The starting design is a 73-residue helical minibinder modelled against a DNA-entry nuclease from Bacillales. It meets the target through its second and third helices and its C-terminal tail.

Target sequence: MNKKITYVLLFILLFSILYYNKDPFLAVLRNVNGQPTVTLSVPSERFPETAAHIKSAIRHGEPDICTIDRKGAEENRKHSLKGVPTKKGFDRDEFPMAMCAEGGQGADIEYISPSDNRGAGSWIANQLEKYKDGTKVKIVVE

Starting design: MTDEEIKKKMIEKFKELEELEENGEEKIDVPKIISRKLFDLFNKIAEENPEDEEFYEKYDEYYEKYGTKLYGI

Helix 2 of the binder lies along the target helix that carries Ser115, Arg118, Ser122 and Glu129. Helix 3 also contacts Arg118, then reaches Arg92, Arg77 and Glu74, while the tail hydrogen-bonds to the backbone of Met99. Nothing here was measured in the laboratory; all structures and outcomes are computed predictions.

Each variant is built on the parent sequence, the best design up to that point, and its swaps are kept only if it does better. Swapped residues belong to the binder, and the partners they contact belong to the target.

R36Y replaces a helix 2 arginine that packs against Glu129 and forms a salt bridge with it. The model predicts greatly impaired binding. No reliable placement emerges, plausibly because a neutral ring cannot replace the charge pairing with Glu129.

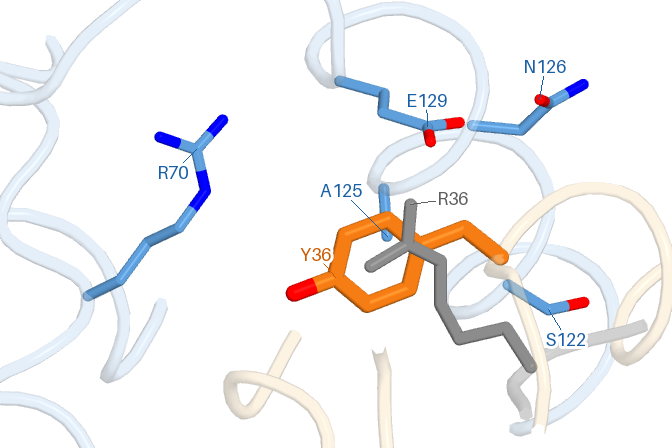
R36Y near target Ala125, Asn126 and Glu129, with the old side chain gray, the new one orange and target residues blue. Here and below, any dashes link polar atoms that lie close in one sampled model; only those that persist from model to model count as bonds in the text.

D60E and E64S alter two helix 3 acids: Asp60 pairs with Arg118 while sitting near the like-charged Asp91, and Glu64 pairs with Arg77 and Arg92. Predicted recognition of the target is much poorer. The complex is too uncertain to interpret, but removing an acid from between two arginines is a possible cause, as is lengthening the other beside Asp91.

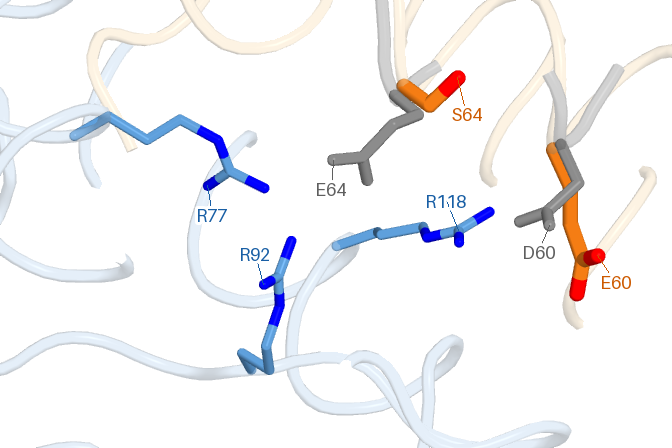
D60E and E64S with target Arg77, Arg92 and Arg118.

E61L changes a helix 3 residue with no lasting target contact, and I73V shortens the terminal residue, which rests on Gly121. The modelled grip is tighter than before, and this variant becomes the parent sequence. Val73 still rests on Gly121 and Leu61 stays off the target, so the contacts neither explain the gain nor assign it to one swap.

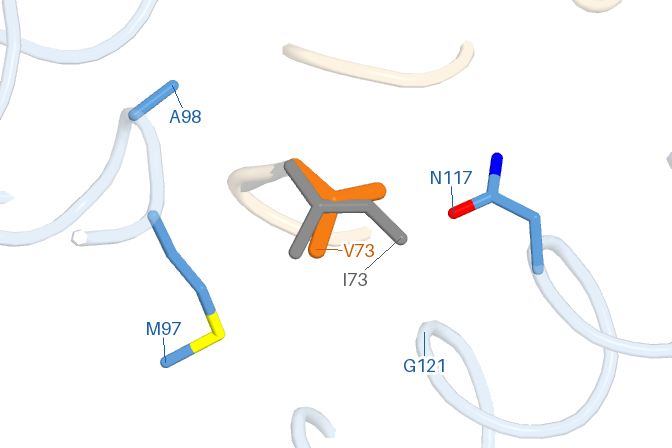
I73V with target Met97, Ala98, Asn117 and Gly121.

I33V, in the loop before helix 2, and F42M, within that helix, change hydrophobic residues that have no regular target partner. The result is a predicted loss of affinity. Neither replacement engages the target, but binder Arg36 stops packing on Glu129, which may reflect altered support for helix 2.

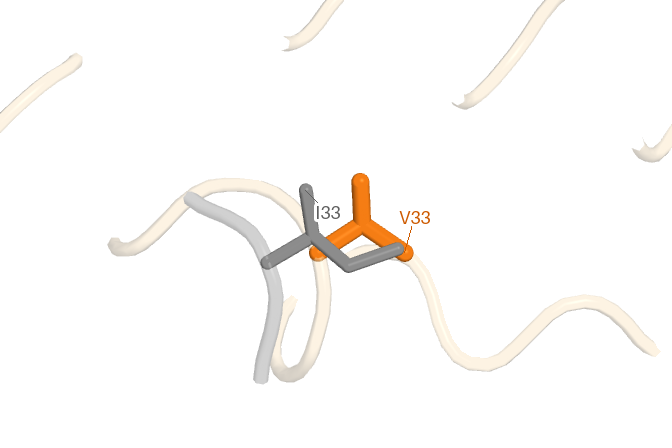
I33V, with no target residue close enough to be drawn.

D60S removes the acid that pairs with Arg118 near Asp91. Against the parent sequence, it is predicted to lose on binding by a wide margin. Ser60 still hydrogen-bonds to Arg118, but in this parent a neutral hydroxyl appears to be a poor substitute for the salt bridge.

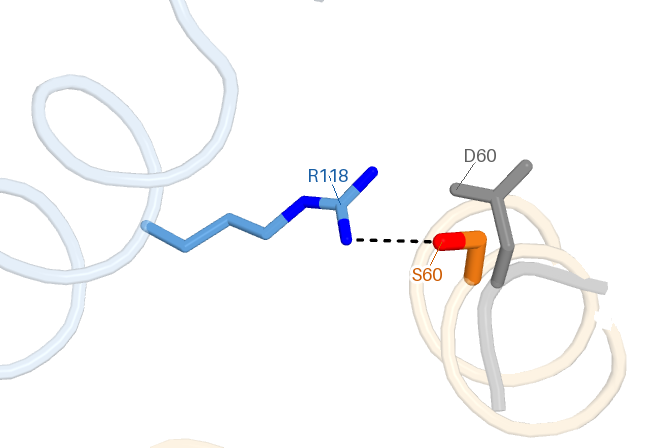
D60S with target Arg118.

Y59F and Y71L replace two helix 3 tyrosines. Tyr59 packs on and hydrogen-bonds to Arg118, while Tyr71 covers Gly121, Ser122 and Ala125. Together the swaps greatly weaken predicted binding. Phe59, lacking the hydroxyl, only grazes Arg118, whereas Leu71 keeps all three partners. The lost hydrogen bond may matter, though the smaller side chain at 71 could also contribute.

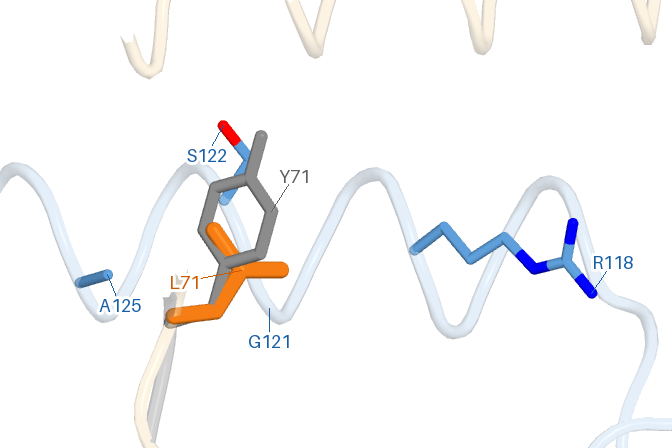
Y71L with target Arg118, Gly121, Ser122 and Ala125.

F39L changes a helix 2 residue without a persistent target contact, and Y56D changes a helix 3 residue that brushes Pro114 and Arg118. Modelled binding is severely impaired. No dependable complex is produced, leaving open whether the loss of one aromatic ring or both is responsible.

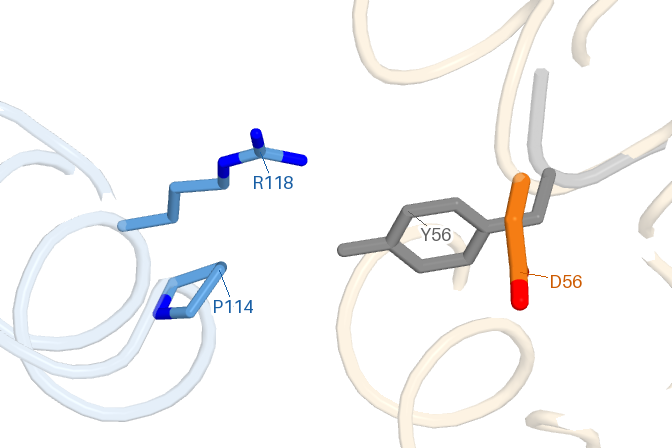
Y56D with target Pro114 and Arg118.

D3I alters helix 1, away from the interface, and Y71L again replaces the ring over Gly121, Ser122 and Ala125. Recognition is predicted to be poorer. Ile3 stays off the target, and Leu71 no longer reaches Ala125. Elsewhere, binder Glu47 loses its hydrogen bond to Ser115 and Lys69 its salt bridge to Glu74. Leucine may seat the end of helix 3 less well, although D3I cannot be excluded.

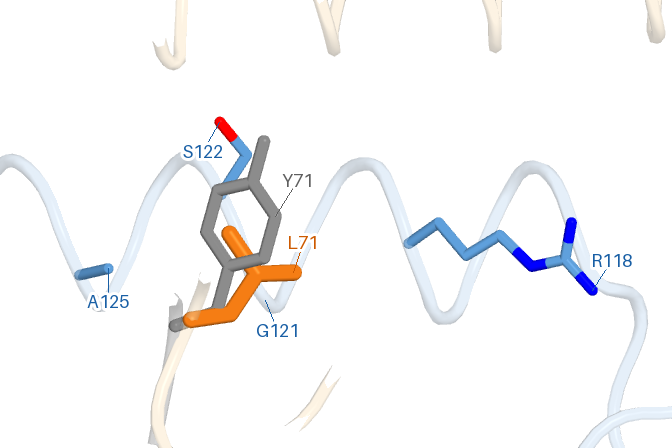
Y71L beside target Arg118, Gly121, Ser122 and Ala125.

G67S replaces a helix 3 glycine that makes no consistent target contact. The predicted grip tightens, and the swap joins the parent sequence. Ser67 only skims Arg77, but helix 2 resettles: binder Asn43 now packs on Arg118, and the Ala46 backbone hydrogen-bonds to Ser115, even as a few earlier contacts lapse. Serine is less flexible than glycine, so the benefit may come indirectly from a steadier helix 3.

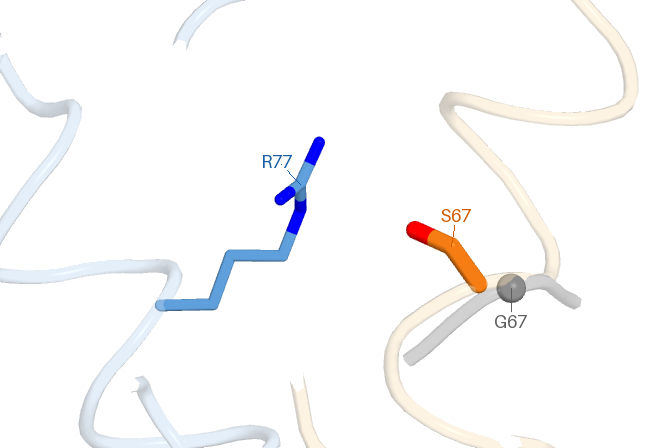
G67S with target Arg77.

D40N and E47Q convert two helix 2 acids to amides. In this parent, Asp40 hydrogen-bonds to Ser122 and Asn126. Glu47 pairs with target Arg46, packs on target Phe47 and Gly119, and bonds to Ser115 through its backbone. Predicted affinity falls sharply. Asn40 retains only Asn126, and Gln47 merely rests against Ser115. One or both charges probably help anchor the helix, since an amide is a weaker hydrogen-bond acceptor and forms no salt bridge.

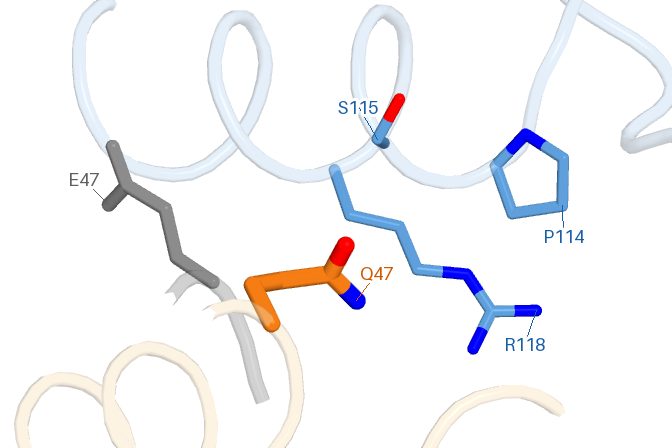
E47Q with target Pro114, Ser115 and Arg118, the old binder laid onto the new pose.

D60Y replaces an aspartate that now only grazes Arg118, and Y63F removes the hydroxyl from a ring packed on the same arginine. This variant is predicted to lose heavily to the parent sequence. Phe63 keeps the packing, while Tyr60 reaches Asp91 and the Phe90 backbone. However, binder residues 46 and 47 lose their backbone bonds to Ser115, suggesting that the added bulk, or the missing hydroxyl, disturbs how the binder sits.

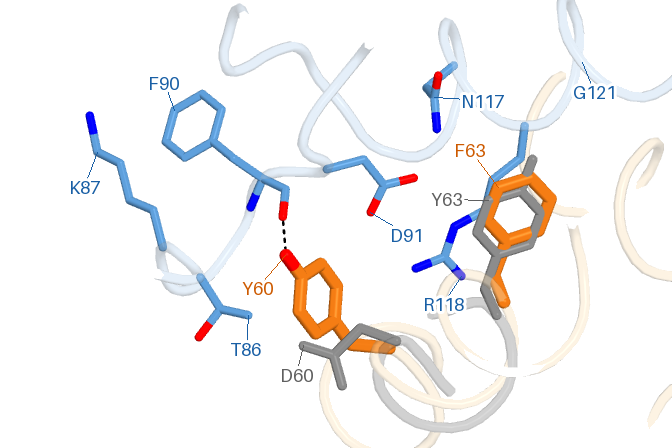
D60Y and Y63F with target Phe90, Asp91, Asn117 and Arg118.

Y56T and Y71L remove two helix 3 rings. Tyr56 packs on Pro114 and makes a backbone hydrogen bond with Arg118, and Tyr71 now hydrogen-bonds to Ser122 as well as covering Gly121, Ser122 and Ala125. The pair strongly weakens modelled binding. Thr56 loses hold of the target and Leu71 keeps only Ala125. Smaller side chains apparently cannot cover these surfaces, though the share of each swap is unknown.

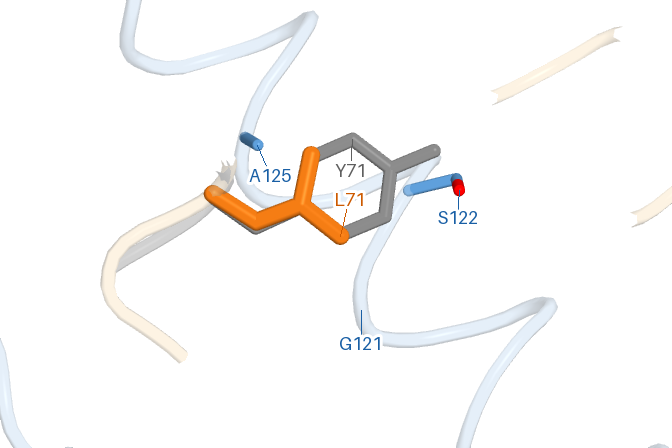
Y71L with target Gly121, Ser122 and Ala125.

F39L, now made alone, replaces the helix 2 phenylalanine that has no regular target partner. Predicted binding is greatly impaired, and the model cannot place the binder with confidence. Direct contacts do not explain this; the ring may support the binder's own packing. This swap could also have sufficed for the earlier loss with Y56D.

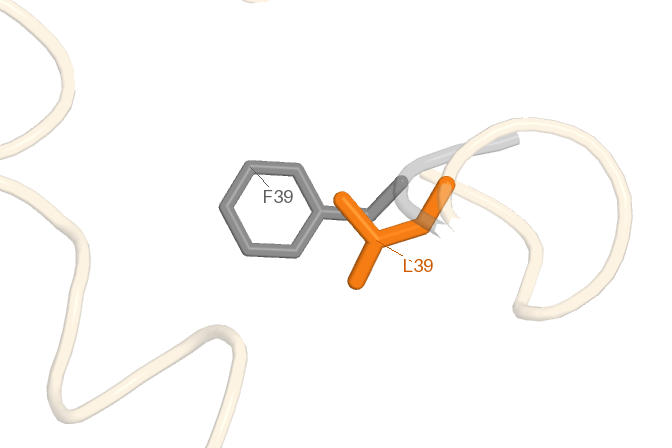
F39L, with no target residue near enough to be drawn.

E47L replaces the acid engaged with target Arg46, Phe47, Ser115 and Gly119, and D60Y replaces the aspartate at the edge of Arg118. Computed recognition is far poorer. Leu47 packs instead on Pro114, Ser115 and Arg118, Tyr60 makes only glancing contacts, and binder Ala46 loses its hold on Ser115 and Arg118. As with E47Q, the salt bridge to target Arg46 is gone, consistent with a preference for an acid here, though neither swap at 47 is tested alone.

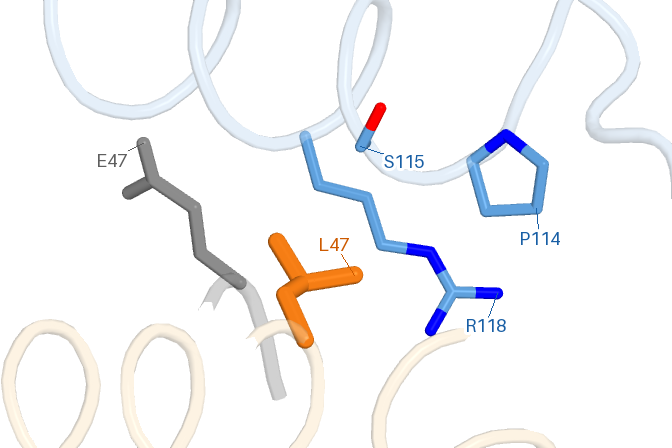
E47L with target Pro114, Ser115 and Arg118, the old binder laid onto the new pose.

D60S revisits the aspartate beside Arg118, together with Y62K at a helix 3 position with no stable target contact. The modelled grip is tighter, and both swaps enter the parent sequence. Ser60 lightly touches Asp91 and Arg118, and Lys62 stays off the target. Binder Tyr56 gains packing on Arg118, Glu57 bonds to the Gly89 backbone, and Glu64 trades its Arg77 salt bridge for packing on Leu81. D60S alone was costly earlier, but Asp60 has since lost its salt bridge, so serine may now sacrifice little. Lys62 may equally be responsible.

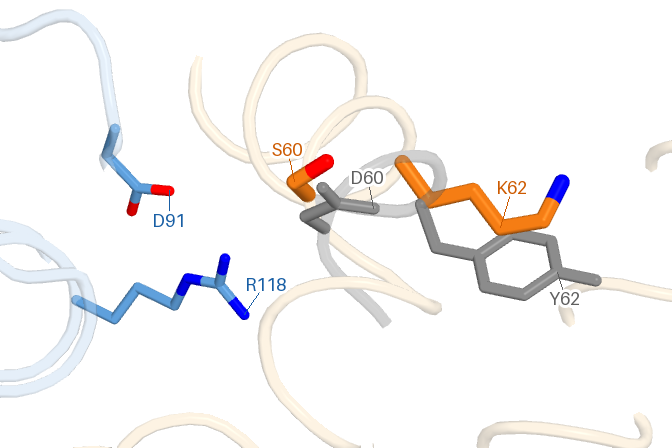
D60S and Y62K with target Asp91 and Arg118.

E57R reverses the charge of a helix 3 residue that packs on Lys88 and bonds to the Gly89 backbone. E64Q neutralizes the residue that packs on Leu81 and pairs with Arg92. A large affinity loss is predicted, with no trustworthy binding mode. Both swaps make the binder less acidic opposite basic target residues, which offers a likely explanation.

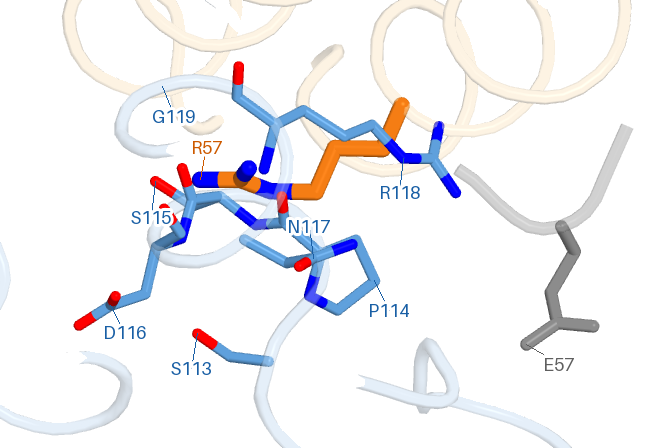
E57R near target Pro114, Ser115 and Arg118, the variant laid onto the earlier design's pose.

K27D and P50E put acids in two loops, where Lys27 has no sustained target contact and Pro50 brushes Ser115. The variant is predicted to fall far behind the parent sequence. Neither acid engages the target, and the binder shifts: Arg36 loses Glu129, and Asp40 loses Ser122 and Asn126. Altered charge or the loss of a rigid proline may let helix 2 slip.

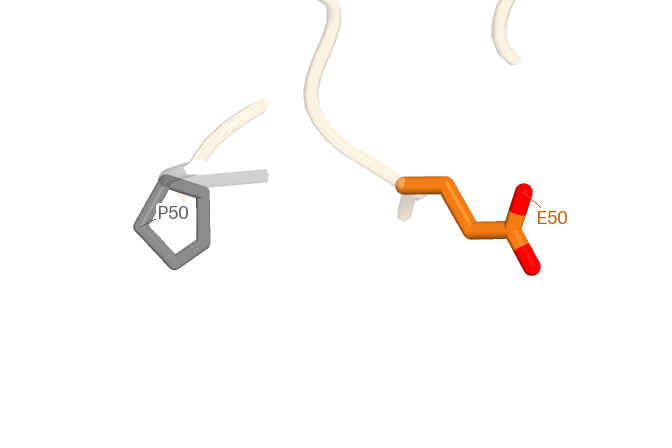
P50E, with the old binder laid onto the new pose and no target residue close enough to be drawn.

K44R and A46M alter helix 2, where Lys44 lies near the like-charged target Arg46, and binder Ala46 packs on Arg118 and bonds to Ser115 through its backbone. These swaps greatly weaken predicted binding. Arg44 makes no lasting contact, and Met46 still packs on Arg118, but the backbone bonds from 46 and 47 to Ser115 disappear. Methionine may be too large for this close approach, although its effect is not isolated.

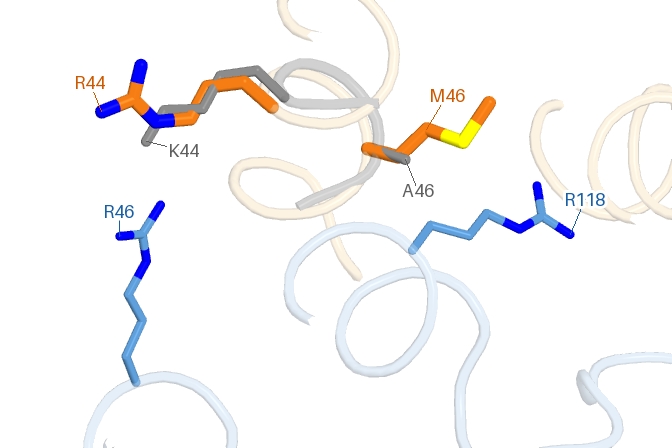
K44R and A46M with target Arg46 and Arg118.

R36Y replaces an arginine that now engages Ala125 and Asn126 as well as Glu129. T68D changes a helix 3 threonine that packs on Ala73, Glu74 and Arg77 and hydrogen-bonds to the last. Modelled binding is severely impaired, with no credible complex. R36Y was already damaging alone, so the effect of placing an acid near Glu74 remains uncertain.

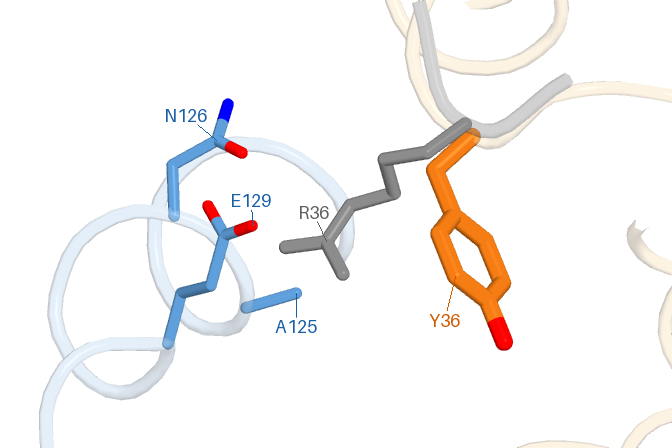
R36Y with target Ala125, Asn126 and Glu129, the variant laid onto the earlier design's pose.

The best design overall carries D60S, E61L, Y62K, G67S and I73V. It is predicted to bind far better than the starting design, with a confidently modelled interface.

Final design: MTDEEIKKKMIEKFKELEELEENGEEKIDVPKIISRKLFDLFNKIAEENPEDEEFYEKYSLKYEKYSTKLYGV

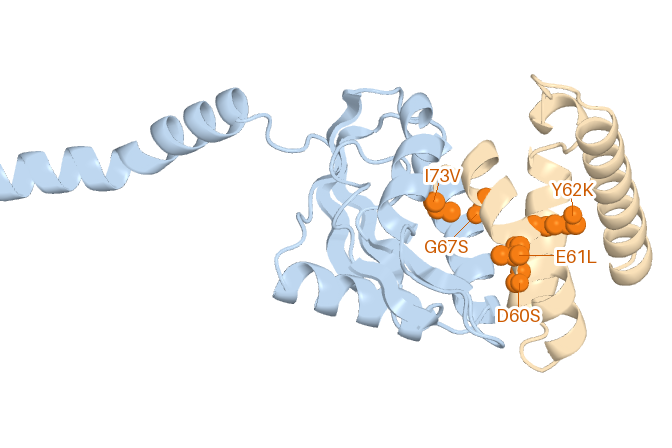
The final complex, with the target pale blue, the binder pale orange and side chains that differ from the start as orange spheres.

For this target, the predictions favor charged and polar anchors along binder helix 2: arginine at 36 for Glu129, aspartate at 40 for Ser122 and Asn126, and glutamate at 47 for target Arg46. A small residue at binder position 46 appears to let the backbone reach Ser115. On helix 3, they favor tyrosines at 56 and 63 around Arg118, tyrosine at 71 over Gly121 to Ala125, and acids at 57 and 64 facing Lys88 and Arg92. Binder Thr68 and Lys69 meet Arg77 and Glu74, and the tail bonds to Met99. Most of these preferences rest on paired swaps or modelled contacts; the single swaps support Arg36, Ser67 and, away from the interface, Phe39.

The predictions disfavor neutralizing the charged anchors, shrinking the interface aromatics or Phe39, and adding bulk at 46 or 60. Serine at 60 is favored only in the later setting that includes Ser67 and Lys62. The swaps retained all lie at the margins of the interface or off it, and appear to suit the target by preserving or adjusting the fit of the main anchors.